Designing a minibinder for a Paenibacillus sugar phosphate isomerase/epimerase

The site on this Paenibacillus sugar phosphate isomerase/epimerase poses a mixed chemical problem. Built mostly from loops, it sets aromatic rings among lysines, asparagines and acidic groups, so a binder must cover greasy surfaces while accommodating their polar neighbors. Every structure and binding effect described here comes from computer prediction, not from measurement.

Target sequence: MLRMRKEGNSSLKQSKSPGWKYSICSTGLKSKSFLEVLDAAQSLSLDGVELWSQHLEDFLGQGGTLEEARELLMARGLQVPAIASYAYFSKSAEDIREDMNQIGRAAELAQGVGSPRIRTFAGHVPSAHAGAEEWIQTMNGLGEASARCADAGIRLAVEIHNNTYVDRLDRIRALTQETGSASVELIYDPFNLYVDRQDPMPVLTELYPWISHVHFKNYLWDHQNWNLSEPVPVLQGDCEHRHLIAHLLASGYDGYISFEYFGDSCLSLARRSLAEIQTYLHHVLS

Starting 63-residue binder: MTEFERLAKEAVEAADRGELSEAELEFVEIMKFVLGPDGSADPNFEPTPEQLENLRAALAARR

The predicted pose of the binder on its target:
Amino acid sequence: MLRMRKEGNSSLKQSKSPGWKYSICSTGLKSKSFLEVLDAAQSLSLDGVELWSQHLEDFLGQGGTLEEARELLMARGLQVPAIASYAYFSKSAEDIREDMNQIGRAAELAQGVGSPRIRTFAGHVPSAHAGAEEWIQTMNGLGEASARCADAGIRLAVEIHNNTYVDRLDRIRALTQETGSASVELIYDPFNLYVDRQDPMPVLTELYPWISHVHFKNYLWDHQNWNLSEPVPVLQGDCEHRHLIAHLLASGYDGYISFEYFGDSCLSLARRSLAEIQTYLHHVLS
Amino acid sequence: MTEFERLAKEAVEAADRGELSEAELEFVEIMKFVLGPDGSADPNFEPTPEQLENLRAALAARR
Repeated sequence: MLRMRKEGNSSLKQSKSPGWKYSICSTGLKSKSFLEVLDAAQSLSLDGVELWSQHLEDFLGQGGTLEEARELLMARGLQVPAIASYAYFSKSAEDIREDMNQIGRAAELAQGVGSPRIRTFAGHVPSAHAGAEEWIQTMNGLGEASARCADAGIRLAVEIHNNTYVDRLDRIRALTQETGSASVELIYDPFNLYVDRQDPMPVLTELYPWISHVHFKNYLWDHQNWNLSEPVPVLQGDCEHRHLIAHLLASGYDGYISFEYFGDSCLSLARRSLAEIQTYLHHVLS
Repeated sequence: MTEFERLAKEAVEAADRGELSEAELEFVEIMKFVLGPDGSADPNFEPTPEQLENLRAALAARR
């Protein structure tokens, strides 16, 4: 039966965007201040900023407070879908203790600005280079870190990434099963799989229940001469995103799409990507 | 540790300290797709002369 009632005024309501929210990763603006990052996100009419923890630490070091940071975010209508931390849980025992301290601090920052999530890495080399003991060490570290975050009401999420322990489907699946009693979320970043010659779709389809946050970026990627690669809008790069977007829609994803571009092109590519994705969504949903 | 490995780690650290321009940050972040998020290099990675010189230039231009 054709959806006549759905096609009337109800159709227009159902063709609205999927309820996704949009942010940029401030790790792409490391030379900028906290305030400059917030103003940049506001200038693009974004819903949030995925904040590099150092942007907050620098603001605090210059006399700011977390209460002031939260007020500045609220005044601009910005949420913080994640605090981006650089921890790996895979180096020396001393480095792992420091990683744990950094995650604990990131949880305090997240509480202060109302962020529900911390982004971490799992490992600092390709999974093929991890021996069994190294793998177990990192899984135990992530499980302990996740439990510590949970005590603070904060979720820990591992970014899927080439040249880490979560660079292919079987290792990502293993992580979801091996971090102990505390669950760890995944941040889906399809280009990080594409750049390592992996198909991004199986990770999305098989591991969707653990995916709580999404990074989008894209390039015209030169596998032989990576320095000649060019960042481009998400729908114009070598990693096809349209079928990934269609799957996120079909799965009922309702979180953030966070654009992850770097430096001079960060804002322009986020703006162009957002506009193109919204046009594509209007087409597909209408 | 090769010259490239040492300079790559130094460049990632400089980026993390906010010492690089935005153009240099773009280059360093593309490099991390090959090396990993902390700039660790595969010991068998061999950069082109242009890649190595771009890295040297980014570090020389810090701040």

Each variant is compared with the baseline, the best design up to that point.

1. Q: What does E26Q+V34T do in the binder's second helix? A: Computed binding drops sharply. Binder Glu26 hydrogen-bonds to target Ser265, whereas Gln26 only grazes it. Thr34 keeps valine's backbone hydrogen bond to target Asn163 and its packing on Trp226, and adds a hydrogen bond to that tryptophan. The lost Ser265 bond or a hydroxyl in a greasy spot could be responsible, but the pair cannot be separated.

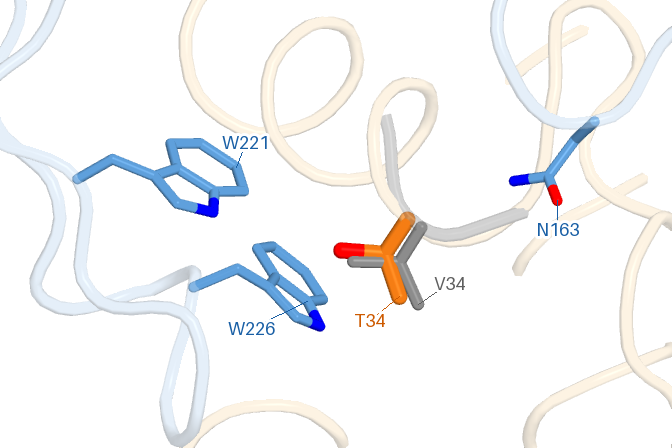
V34T beside target Asn163, Trp221 and Trp226, with the old side chain gray, the new one orange and target residues blue. Each close-up shows one of several predicted models, with close polar atoms joined by dashes; a bond that most other predictions lack is treated as absent in the text.

2. Q: How does I30F+V34L fare? A: Predicted binding is much weaker. Binder Phe30 retains isoleucine's contacts with target Tyr219, Trp221 and Trp226 and also reaches Asn227 and Ser229, while Leu34 keeps valine's partners. However, binder Phe27 and Met31 both come off Trp226, and Phe33 loses its backbone bond to target Asn163. The added bulk may push neighboring side chains away from the target.

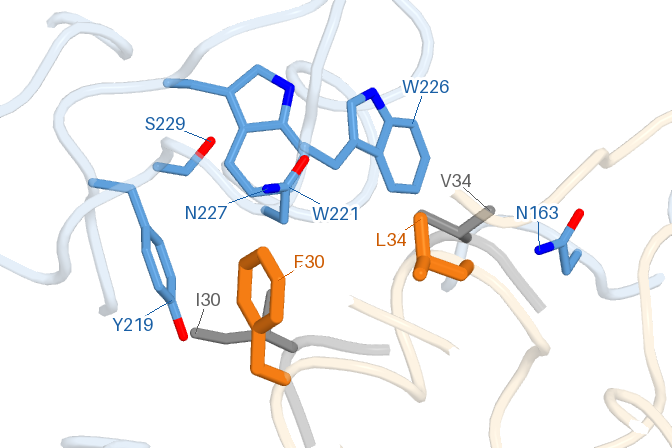
I30F and V34L with target Asn163, Tyr219, Trp221 and Trp226.

3. Q: What follows from L25I+N54M? A: Computed binding goes down. Binder Leu25, in the second helix, rests against target Lys30, but Ile25 makes only glancing contact. In the third helix, Met54 packs on target Asn227, which Asn54 merely brushes. Isoleucine's branch near the backbone may cost more than methionine gains, though neither is tested alone.

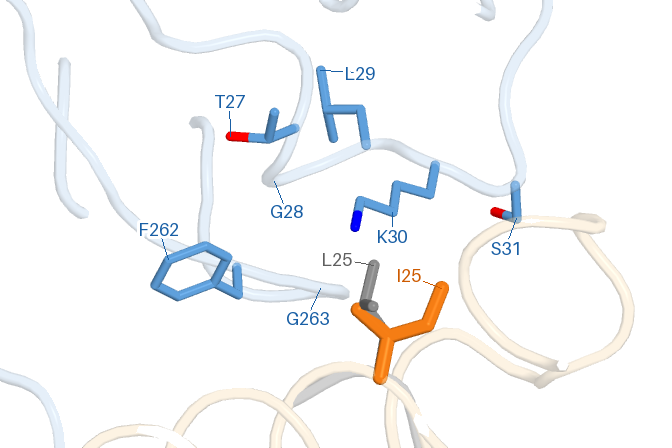
L25I near target Lys30, Ser31 and Phe262.

4. Q: What happens with the charge reversals E22R+E29K? A: Predicted binding is far weaker, and the binder has no reliable placement. In the baseline, binder Glu22 and Glu29 form salt bridges with target Lys32 and Lys30, respectively. Positive side chains facing these lysines would plausibly be repelled, although there are no trustworthy new contacts to inspect.

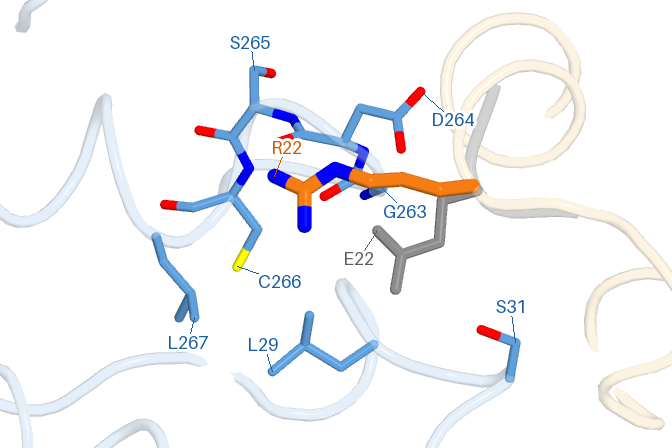
E22R laid onto the earlier design's pose, near target Ser31, Gly263 and Asp264.

5. Q: And D38N, in the loop after the second helix? A: Computed binding falls. Binder Asp38 packs on target Tyr88 and forms a salt bridge with Lys91. Asn38 keeps the Tyr88 contact and adds His124, but offers Lys91 only a hydrogen bond. Binder Phe33 also loses its bond to target Asn163. Since the two side chains are nearly the same shape, the negative charge probably matters.

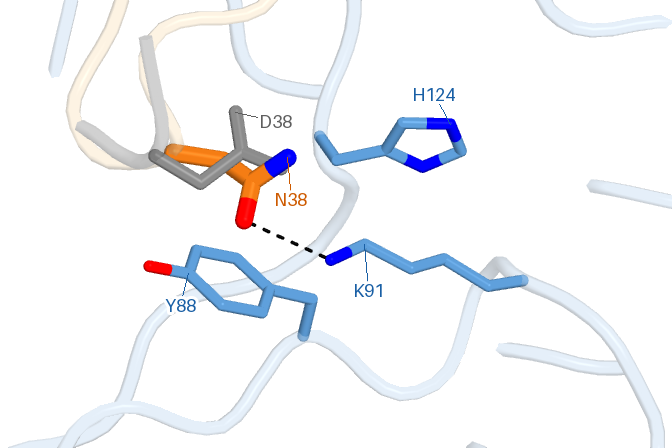
D38N with target Tyr88, Lys91 and His124.

6. Q: What is the effect of L25Y+V34H? A: Predicted binding weakens greatly, and the binder sits differently. Binder Tyr25 keeps leucine's contact with target Lys30 and adds Phe262. His34 lies against target His124, giving up valine's links to Asn163 and Trp226. A polar ring may fit poorly in valine's place, but either substitution could drive the rearrangement.

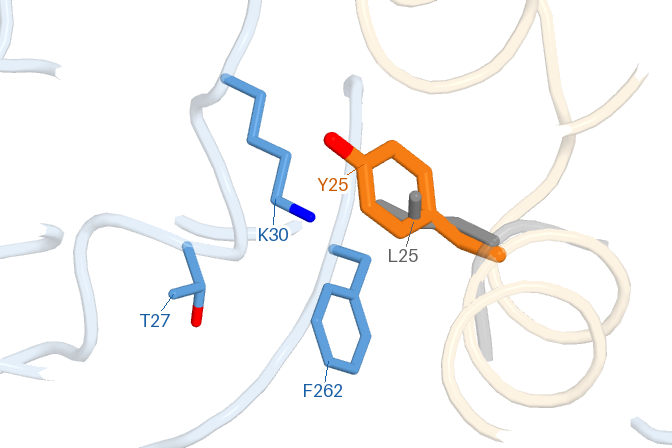
L25Y near target Thr27, Lys30 and Phe262, with the old binder laid onto the new pose.

7. Q: What does V34L do alone? A: Computed binding goes down. Like valine, binder Leu34 contacts target Asn163 and Trp226. Elsewhere, binder Phe33 gains target Val195, but Phe27 leaves Trp226 and Gln51 loses its hydrogen bond to Asn227. The longer side chain seems to disturb the fit around the tryptophan. The steeper fall in variant 2 suggests that I30F adds a cost of its own.

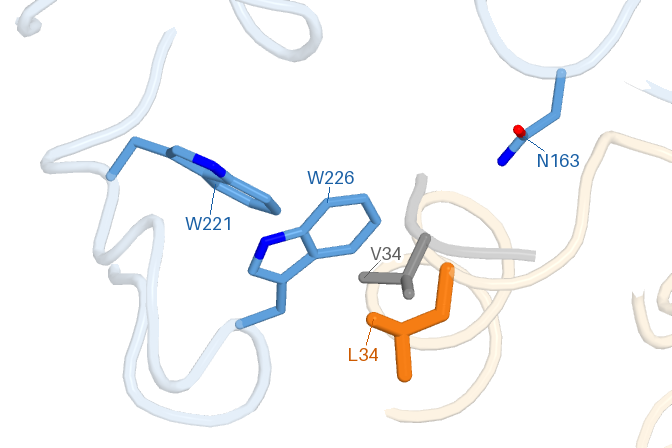
V34L beside target Asn163, Trp221 and Trp226.

8. Q: How about I30V? A: Predicted binding is stronger, and this becomes the baseline. Binder Val30 still packs on target Tyr219 and Trp221 but lacks isoleucine's contact with Trp226. Binder Phe33 gains target Val195 and loses its backbone bond to Asn163. These contacts alone do not explain the gain. Taken with the phenylalanine result, it suggests that a smaller side chain lets the helix settle among the rings.

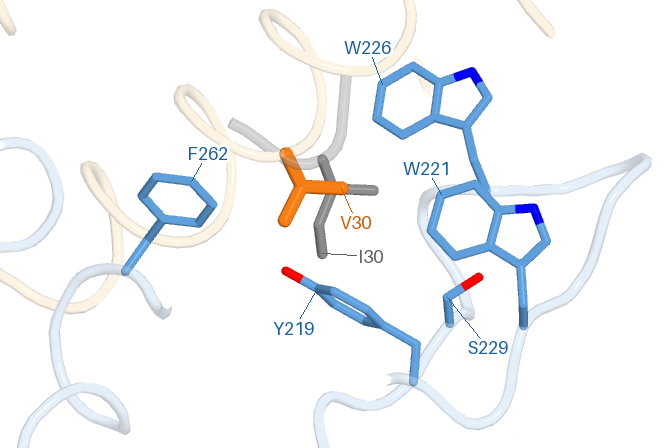
I30V among target Tyr219, Trp221 and Trp226.

9. Q: What comes of E22K+V34I? A: Computed binding plunges, and the model cannot place the binder with confidence. In the baseline, binder Glu22 hydrogen-bonds to target Ser31 and pairs with Lys32, while Val34 packs on Trp221 and Trp226. Charge repulsion, crowding at the tryptophans or both could be at work.

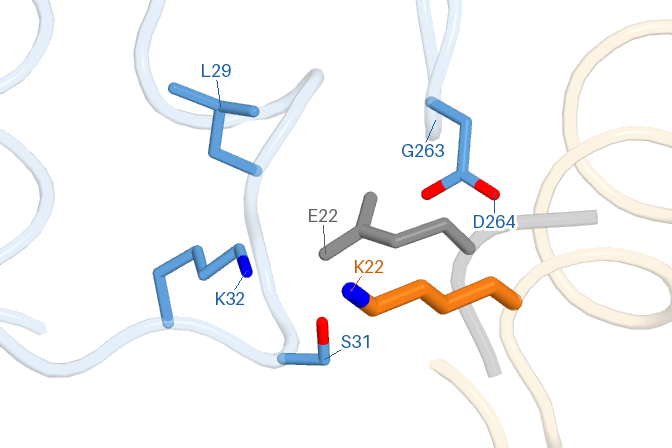
E22K near target Ser31, Lys32 and Asp264.

10. Q: How does E22M+K32Y compare? A: Predicted binding is again far weaker, with no dependable pose. On paper, the pair removes two like-charge encounters: binder Glu22 near target Asp264, and binder Lys32 near target Lys30. It also removes Glu22's salt bridge and introduces a bulky ring. Which change matters is unresolved.

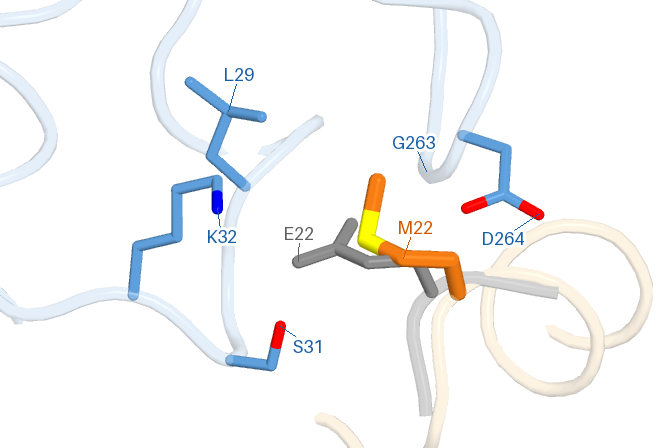
E22M laid onto the earlier design's pose, near target Ser31, Lys32 and Asp264.

11. Q: What does E50N+Q51N do in the third helix? A: Computed binding declines. Binder position 50 hardly meets the target in either form. Asn51 keeps glutamine's packing on target Trp226 and its hydrogen bond to Asn227, but no longer packs against the latter. Binder Val30 gains contact with Trp226. The shorter reach at 51 may hurt, as may the lost charge at 50.

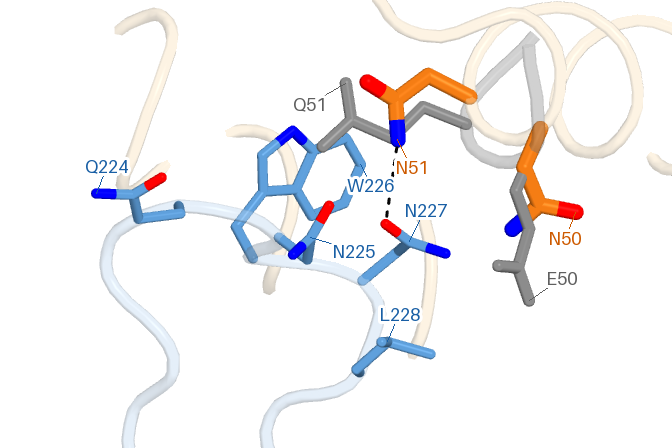
Q51N and E50N near target Trp226, Asn227 and Leu228.

12. Q: What happens with E29D? A: Computed binding goes down steeply. Binder Asp29 still packs on target Phe262 but loses glutamate's salt bridge with Lys30. Binder Gln51 also loses its bond to target Asn227, while Pro43 gains His129. In this setting, the shorter acid apparently cannot reach the lysine and finds no replacement polar partner.

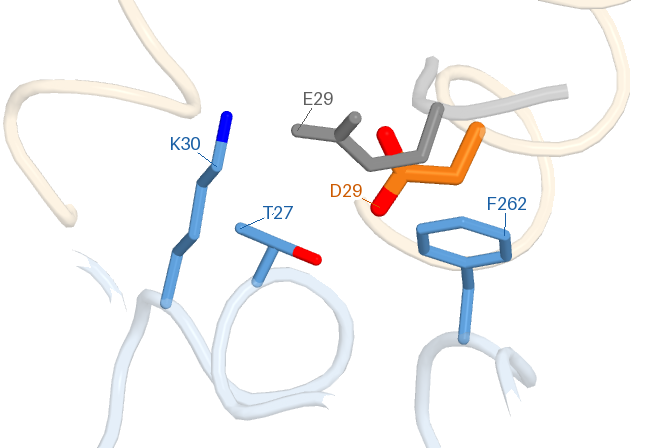
E29D with target Thr27, Lys30 and Phe262.

13. Q: What is the result of D42P+N54Q? A: Predicted binding is stronger, and both substitutions join the baseline. Binder Asp42, in the loop, has no steady target contact, and Pro42 only skims target Asn163. Gln54 hydrogen-bonds to target Asn227, which the shorter Asn54 only brushes. The new bond may help, and proline may stiffen the loop, but their shares are unknown.

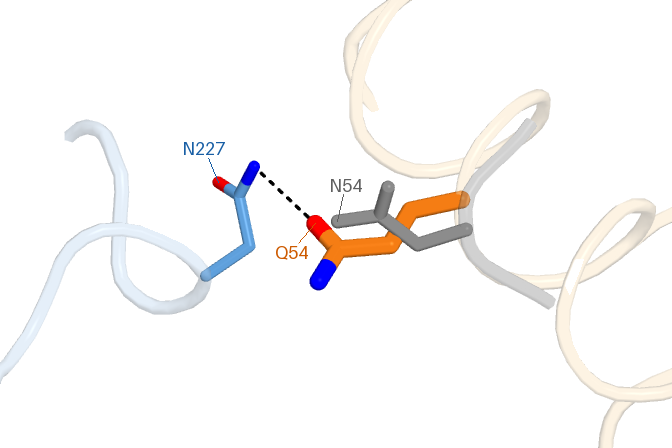
N54Q beside target Asn227.

14. Q: What does S21T+E29D do? A: Computed binding goes up, and both substitutions are kept. Binder position 21, in a loop, makes no steady target contact before or after. The pose shifts, and Asp29 trades glutamate's salt bridge with target Lys30 for packing and a hydrogen bond with Tyr219, while staying on Phe262. Binder Asp16 gains packing on target Lys30 and a backbone bond with Ser31, and binder Leu25 reaches Phe262. Binder Glu22 lets go of target Ser31, Lys32 and Gly263. Unlike in variant 12, Asp29 finds a new polar partner, perhaps enabled by Thr21, by the Pro42 and Gln54 now present, or by their combination.

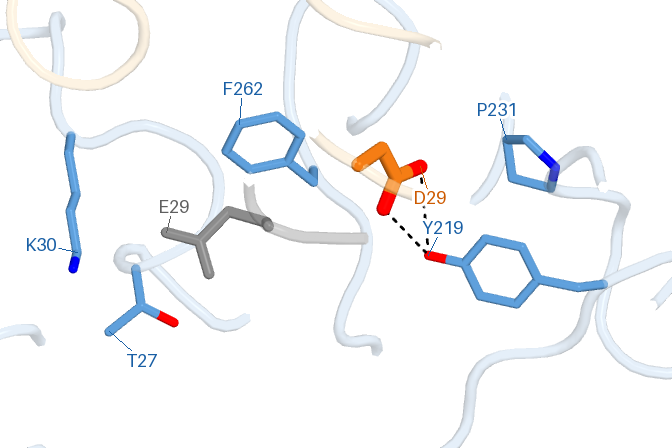
E29D with target Lys30, Tyr219 and Phe262.

The best design overall carries S21T+E29D+I30V+D42P+N54Q. Its predicted binding is far stronger than that of the starting design, and its interface is modelled with confidence.

Final sequence: MTEFERLAKEAVEAADRGELTEAELEFVDVMKFVLGPDGSAPPNFEPTPEQLEQLRAALAARR

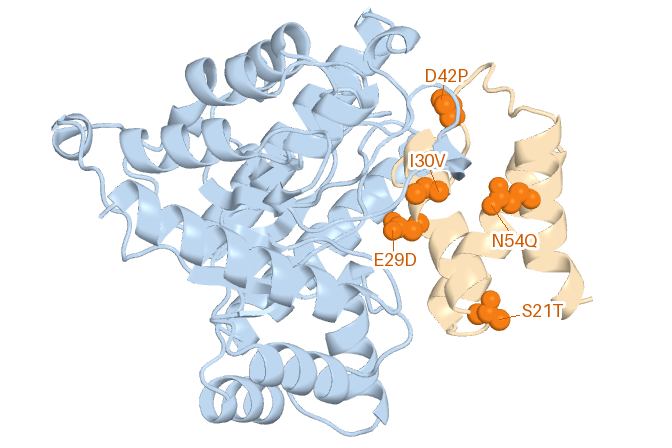
The whole final complex, with the target pale blue, the binder pale orange and side chains that differ from the start as orange spheres.

What does this target want from a binder? The predictions favor a closely fitted hydrophobic center. Binder Phe33 lies against target Phe191, Val195, Lys217, Tyr219 and Trp221, with backbone bonds to Asn162 and Asn163. Compact valines are preferred at binder positions 30 and 34. Target Trp226 is covered by binder Phe4, Phe27, Met31, Val34, Phe45 and Gln51, while binder Pro37 rests on target Tyr88, Phe121 and Thr164.

Around this center, the predictions favor acids at binder positions 16 and 38, facing target Lys30 and Lys91, and glutamines at 51 and 54, long enough to engage target Asn227. The acid at binder position 29 depends on context, with aspartate favored only in the shifted pose, where it meets target Tyr219.

The predictions disfavor extra bulk at binder positions 30 and 34, loss of the charge at 38, and variants that put positive charges at 22 or 29. Every variant replacing binder Glu22 fares poorly, but each carries a second substitution, and the final design manages without that residue's salt bridge.